# Editing a nanobody against a Sphingobacteriales response regulator

The target, a response regulator transcription factor from Sphingobacteriales (possibly one domain of it): MVKRILIIEDDPGILELLYFIFETEGYKVDGFLKGKSAADITLLKPDLIILDIRIEGFAQTGDQICADLKAIIPPYNTPVLLLSAEKNLSQLAAACFSDSFLAKPFDLNTLLKRVSELAA

The starting binder, a 121-residue nanobody: EVQLVESGGGLVQAGGSLRLSCAASGRTSGIVLDGWFRQAPGKERTFVARIIPSDGSTYYADSVKGRFTISRDNAKNTVYLQMNSLKPEDTAIYYCAAIVEDDSGFPSLYWGQGTQVTVSS

Predicted structure:
Amino acid sequence: MVKRILIIEDDPGILELLYFIFETEGYKVDGFLKGKSAADITLLKPDLIILDIRIEGFAQTGDQICADLKAIIPPYNTPVLLLSAEKNLSQLAAACFSDSFLAKPFDLNTLLKRVSELAA
Amino acid sequence: EVQLVESGGGLVQAGGSLRLSCAASGRTSGIVLDGWFRQAPGKERTFVARIIPSDGSTYYADSVKGRFTISRDNAKNTVYLQMNSLKPEDTAIYYCAAIVEDDSGFPSLYWGQGTQVTVSS
């Protein structure tokens, strides 16, 4: 079964790199330069969600979207990974109950290991 | 910095074969993944195949599995795509790409300029 990763990343270079990384590892990727609400994300039925925190031109940050996903009733269980250069990333991840986080710039092997564990 | 140069494209009849090459130069010791992508007219670039230099493991898009073979000559830093049983729908510009890690392990993506493959019926 092919795992689907949804990515919201407003830096086109980073999004292209992530597409390349995950597609060459056998994931199906739905990548977006613009933000999406938690409701819109759930309609796409991803197996893993990767969110940047700063999303230019969108009303919510990635940690706010993550908080909305985690507040869905009945519970929505798709794991969320925050991927960000924000200095307070660990505090934001804890506050929104993300399943994991990873700082930019990221190590390739660390990213792949984190994703494989979350999407398992 | 890494430069990638594709060669071997051309015109071939359906059912035929072509072999593409991608020669890497520059800081090639950091290459950790080589891949081929293709872009058909009016469509987005799509994944074809990749190879991991360190262990030779490969992965293929379903559309080419069994027909295409990716391989690598580590001594020459050259990646090959052997394309057999070609179909008109394989017509595209074929791009090689590489992920290169710096000394800290941070990845960067490099693309070649592309080589045209045209499969006539």

Residues are numbered sequentially along each chain, not by an antibody scheme. Every structure and binding outcome here comes from computational prediction, not from experiment.

## The site

On the target, one helix presents Glu16, Leu17, Phe20, Ile21, Glu23, Thr24 and Glu25, followed by Gly26 in a loop. Another loop, Pro105–Phe106–Asp107, leads into helical Leu108 and Asn109. The result is a hydrophobic patch with acidic residues around it.

The starting binder surrounds target Phe20 with Leu33 in CDR1, Phe37 and Trp111 in the framework, and Ala97, Ile99 and Leu109 in CDR3. Its CDR2 residue Arg50 hydrogen-bonds to the backbone of target Thr24 and forms a salt bridge with Glu25. Both chains have a Phe106, so watch which is meant.

This design is the first baseline. Each trial edits the baseline, the best design so far, and is compared with it.

## Trial 1: I99L

Following I99L, the complex is predicted to be more stable. In the binder's CDR3, Ile99 rests against target Phe20 and Ile21; leucine keeps both contacts and also reaches Leu108. Binder Glu101 now touches Leu108 too, and binder Gly105 gains a backbone-to-backbone hydrogen bond with it.

Leucine is the same size as isoleucine but branches farther from the backbone, which may let the loop settle more closely. I99L joins the baseline.

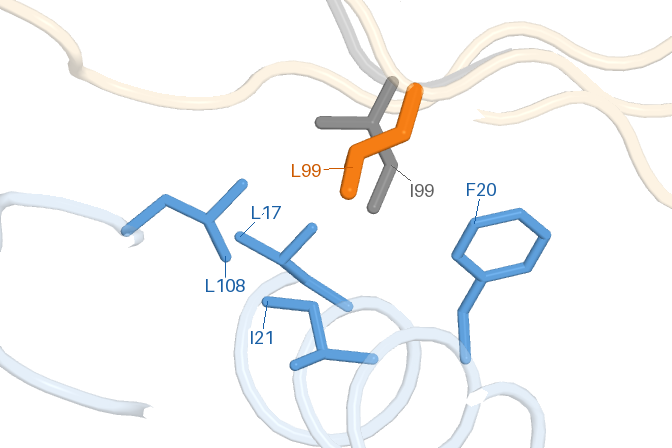
I99L, with the old side chain in gray, the new one in orange, and target Leu17, Phe20, Ile21 and Leu108 in blue. Dashes in these pictures mark polar contacts in a single prediction; only those that persist from model to model count as bonds in the text.

## Trial 2: L33A and P107R

For L33A with P107R, the model expects binding to fall sharply. Binder Leu33 covers target Phe20 and Thr24, while Pro107 in CDR3 sits against target Leu17, Phe106 and Leu108. The variant cannot be placed reliably, so its contacts are unknown.

Alanine removes hydrophobic bulk, and arginine swaps a rigid ring for a flexible, charged chain on a greasy surface. Either could be responsible, and both are dropped.

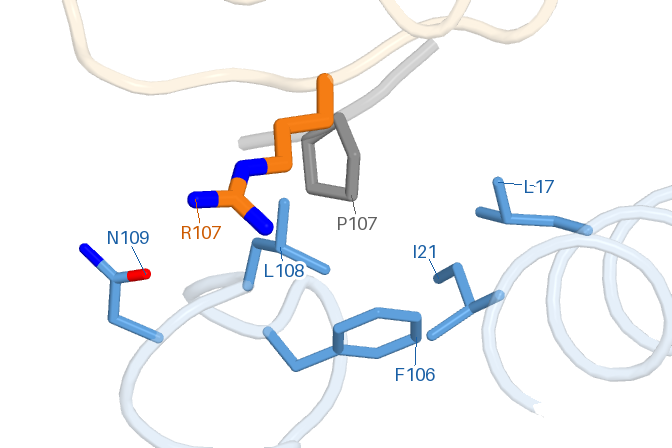
P107R laid onto the baseline pose, near target Leu17, Phe106 and Leu108.

## Trial 3: V32Q and L99A

The V32Q and L99A variant is predicted to bind far worse. Binder Val32, in CDR1, only grazes target Leu108, whereas Leu99 spans Phe20, Ile21 and Leu108. No convincing arrangement of the complex emerges. A hollow left by Ala99 is a plausible cause, though the polar Gln32 may contribute. The baseline stands.

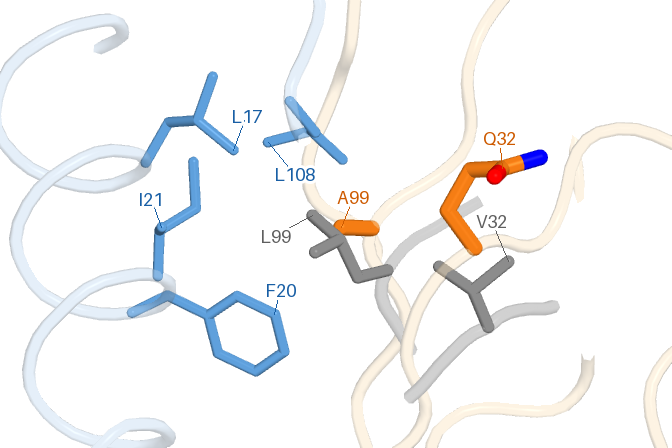
L99A and V32Q, with target Leu17, Phe20, Ile21 and Leu108.

## Trial 4: G105Y

Following G105Y, the modelled complex is less stable. Binder Gly105 hydrogen-bonds to target Leu108 through its backbone. Tyrosine loses that bond and finds no lasting contact of its own, and binder Pro107 also lets go of Leu108.

Glycine can adopt backbone angles that other residues resist, so this CDR3 turn probably relies on that freedom. Gly105 stays.

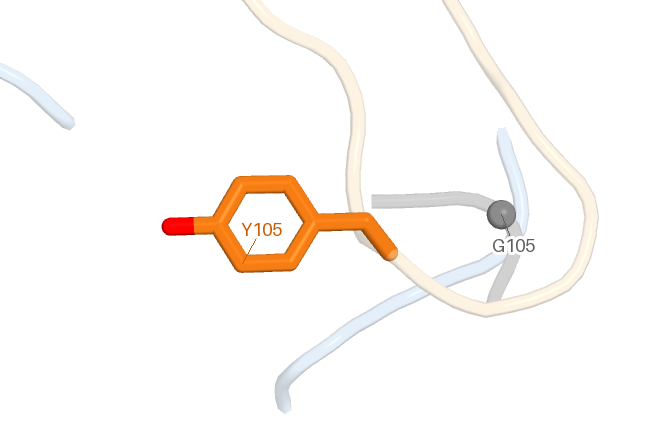
G105Y, with the old binder laid onto the new pose and no target residue close enough to draw.

## Trial 5: L99G and F106I

For L99G with F106I, the model expects a steep drop in binding. Binder Leu99 fills the space beside target Phe20, Ile21 and Leu108, and binder Phe106, in CDR3, lies along target residues Pro105 to Asp107. The variant's position is uncertain. Glycine removes one side chain entirely and isoleucine replaces a flat ring, so both surfaces may suffer. Neither edit is kept.

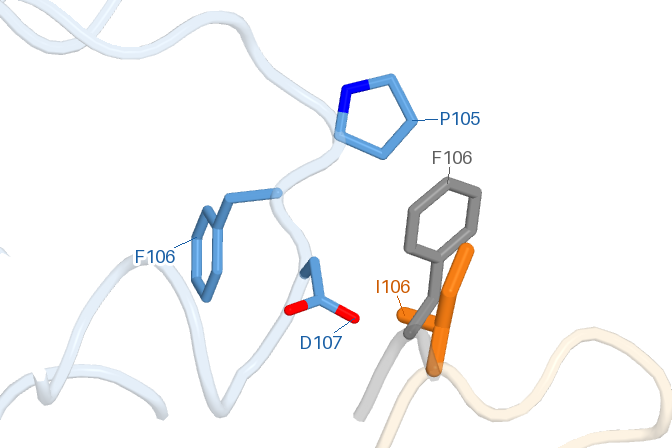
F106I laid onto the baseline pose, beside target Pro105, Phe106 and Asp107.

## Trial 6: F106K and L109W

With F106K and L109W, predicted binding is much weaker. Binder Phe106 lies on the target's Pro105 loop, and Leu109, also in CDR3, nestles against target Glu16, Leu17 and Phe20. No dependable binding mode remains.

Lysine might seem a good partner for target Asp107, but it gives up the aromatic face, and tryptophan may be too large for leucine's place. Both are discarded.

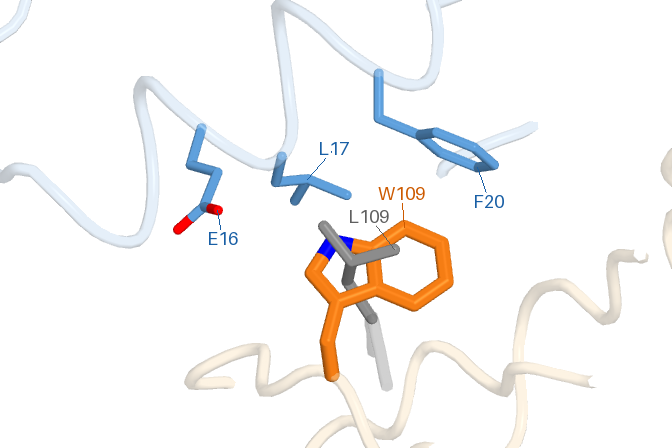
L109W, with target Glu16, Leu17 and Phe20.

## Trial 7: L99M and F106E

Following L99M and F106E, the complex is predicted to be far less stable, with no well-defined geometry. Methionine is a fairly mild substitute for binder Leu99 against target Phe20, Ile21 and Leu108. Glutamate at binder position 106 is more drastic, bringing negative charge near target Asp107. That makes F106E the likelier culprit, but the pair cannot prove it. The baseline is unchanged.

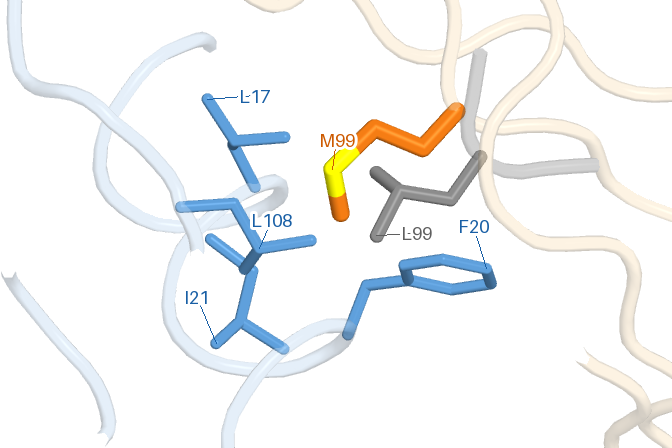
L99M, with target Leu17, Phe20, Ile21 and Leu108.

## Trial 8: L99P and F106L

For L99P with F106L, the model expects binding to fall a long way. It cannot settle on a placement that would show what becomes of the contacts with target Phe20, Ile21, Leu108 and the Pro105 loop. Proline removes a backbone hydrogen-bond donor and may distort the binder's CDR3, while Leu106 is hydrophobic but lacks a ring. Neither is retained.

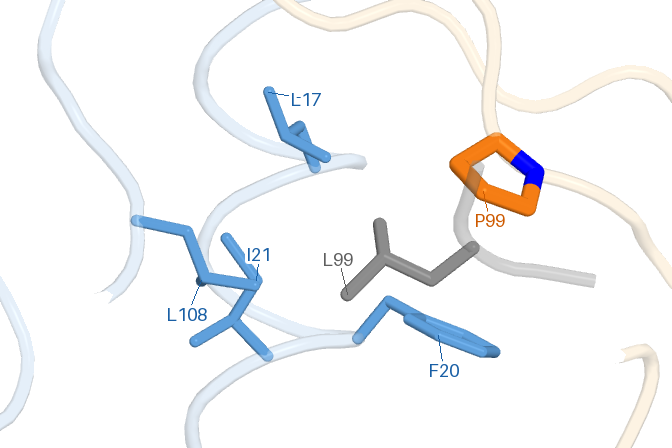
L99P laid onto the baseline pose, near target Leu17, Phe20, Ile21 and Leu108.

## Trial 9: L33T and F106Y

The L33T and F106Y variant is predicted to bind better. Binder Thr33 touches target Phe20 and Thr24, as leucine did. Binder Tyr106 likewise preserves the contacts with target Pro105, Phe106 and Asp107.

The unchanged contacts do not explain the gain, and neither edit can take sole credit. Tyrosine does keep the aromatic ring that the earlier replacements at 106 removed. Both edits enter the baseline.

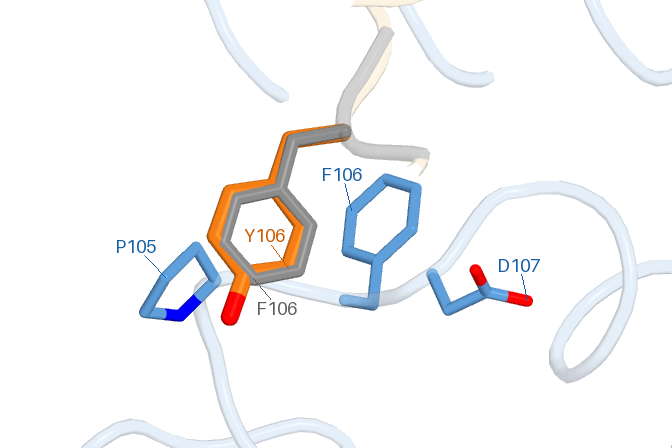
F106Y, with target Pro105, Phe106 and Asp107.

## Trial 10: T33I and D103S

Following T33I and D103S, the computed complex is more stable. Binder Ile33 meets the same target residues as threonine, Phe20 and Thr24. At position 103 in CDR3, neither aspartate nor serine holds a persistent contact with the target.

Isoleucine keeps threonine's branching while offering more nonpolar surface, and serine removes a negative charge from a binder facing an acidic site. Either might help, and both are carried forward.

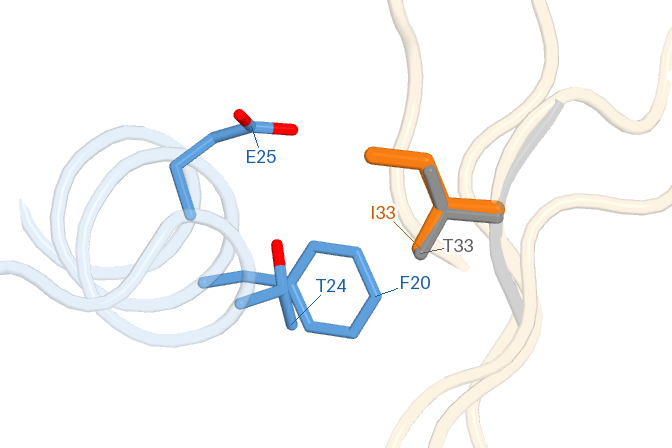
T33I, with target Phe20, Thr24 and Glu25.

## Trial 11: E101L and S104R

For E101L with S104R, the model expects binding to fall. Binder Glu101 touches target Leu108 but sits near the like-charged Asp107; leucine keeps the contact and removes that repulsion. Arg104, like the serine before it, only brushes target Asp107.

Away from these CDR3 edits, binder Phe37 and Phe47 lose target Thr24, and binder Tyr59 loses Gly26. This suggests the binder shifts, so a sensible local change can carry a distant cost. Both edits are dropped.

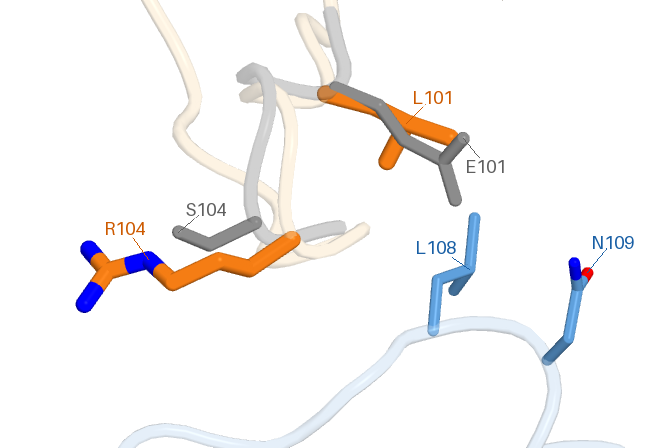
E101L and S104R, with target Leu108 and Asn109.

## Trial 12: G30S and I52Y

With G30S and I52Y, binding is predicted to be far worse, and the binder has no clear position. Neither Gly30 in CDR1 nor Ile52 in CDR2 contacts the target consistently, so direct contacts offer no explanation. A change in loop shape or crowding by tyrosine is possible. The baseline stands.

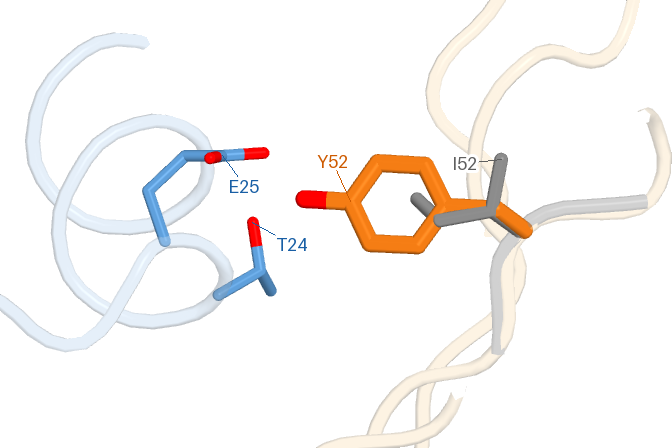
I52Y laid onto the baseline pose, near target Thr24 and Glu25.

## Trial 13: I33Q and E101A

Following I33Q and E101A, the complex is predicted to be less stable. Binder Gln33 hydrogen-bonds to target Thr24 but gives up isoleucine's packing on Phe20 and Thr24. Binder Ala101 escapes the repulsion from target Asp107 but no longer reaches Leu108. The lost packing seems to outweigh a new hydrogen bond and relief of a charge clash. Neither edit is kept.

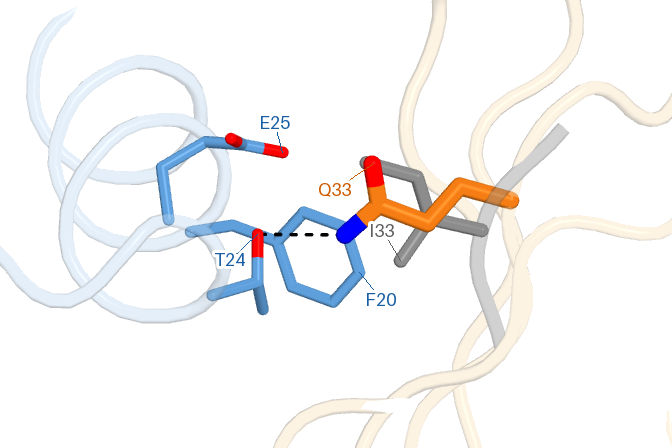
I33Q, with target Phe20, Thr24 and Glu25.

## Trial 14: V32W and I33H

For V32W with I33H, the model expects a large loss of binding and finds no trustworthy fit. Binder Val32 lightly touches target Leu108, and Ile33 lies on Phe20 and Thr24. Tryptophan adds considerable bulk, and histidine puts a polar ring against a largely nonpolar surface. Either could disrupt CDR1, and both are set aside.

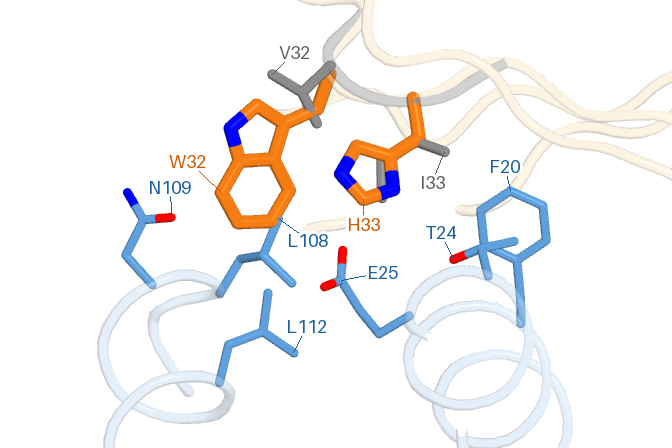
I33H and V32W laid onto the baseline pose, near target Phe20, Thr24 and Leu108.

## Trial 15: G30S

The G30S variant is predicted to bind about as well as the baseline. Binder position 30 stays clear of the target with either residue. Since serine is tolerated alone, the loss in trial 12 probably comes from I52Y or from the combination. The baseline keeps Gly30.

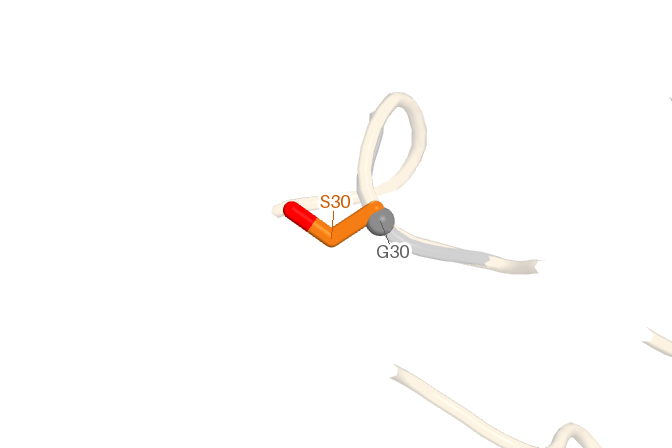
G30S, with no target residue close enough to draw.

## Trial 16: P107R and L109W

Following P107R and L109W, the modelled complex is far less stable and its arrangement is unresolved. Binder Pro107 and Leu109 flank target Leu17, with proline also meeting Phe106 and Leu108, and leucine meeting Glu16 and Phe20. Longer, bulkier side chains may not fit here. Both edits appeared in earlier losing pairs, but neither is tested alone. The baseline is unchanged.

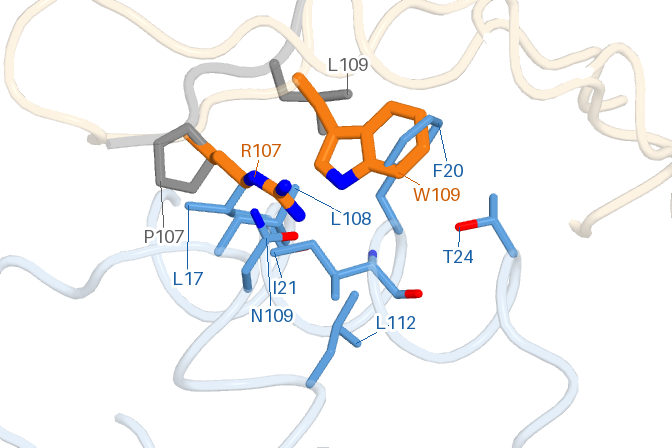
L109W and P107R laid onto the baseline pose, near target Leu17, Phe20, Phe106 and Leu108.

## The best design

The design from trial 10 is the overall best: EVQLVESGGGLVQAGGSLRLSCAASGRTSGIVIDGWFRQAPGKERTFVARIIPSDGSTYYADSVKGRFTISRDNAKNTVYLQMNSLKPEDTAIYYCAALVEDSSGYPSLYWGQGTQVTVSS

It differs from the start by L33I, I99L, D103S and F106Y. It is predicted to bind far better, with a confidently modelled interface.

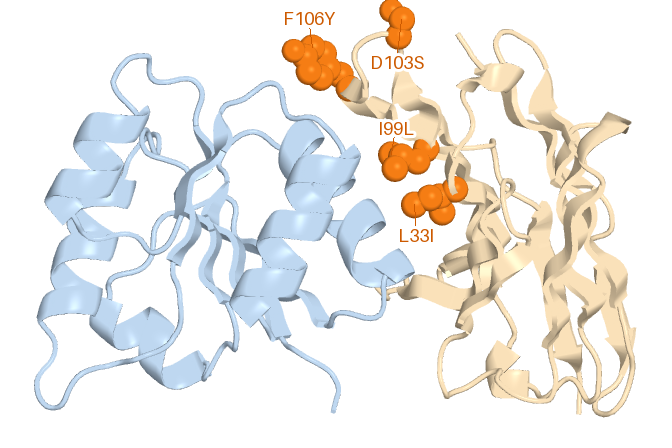
The final complex, with the target in pale blue, the binder in pale orange, and side chains that differ from the start as orange spheres.

## What this target wants

The predictions favor snug hydrophobic packing around target Phe20 and Leu108. Binder Leu99 bridges the two, and is the only gain traced to a single edit. Ile33 and Phe37 cover target Phe20 and Thr24, with Ala97 also against Phe20. Compact Pro107 and Leu109 fit around target Leu17, and an aromatic at binder 106, tyrosine in the best design, lies on target Pro105 and Phe106.

Hydrogen bonds frame this core: binder Arg50 to target Thr24, Trp111 to Glu16, and Gly105 to Leu108. The predictions favor keeping that glycine. They also lean toward keeping binder Glu101 despite nearby target Asp107, since both variants replacing it fare worse.

They disfavor designs that shrink or kink binder position 99, remove the ring at 106, put alanine or a large polar residue at 33, or add bulk at 32, 52, 107 or 109. These warnings come from paired edits, so each is provisional.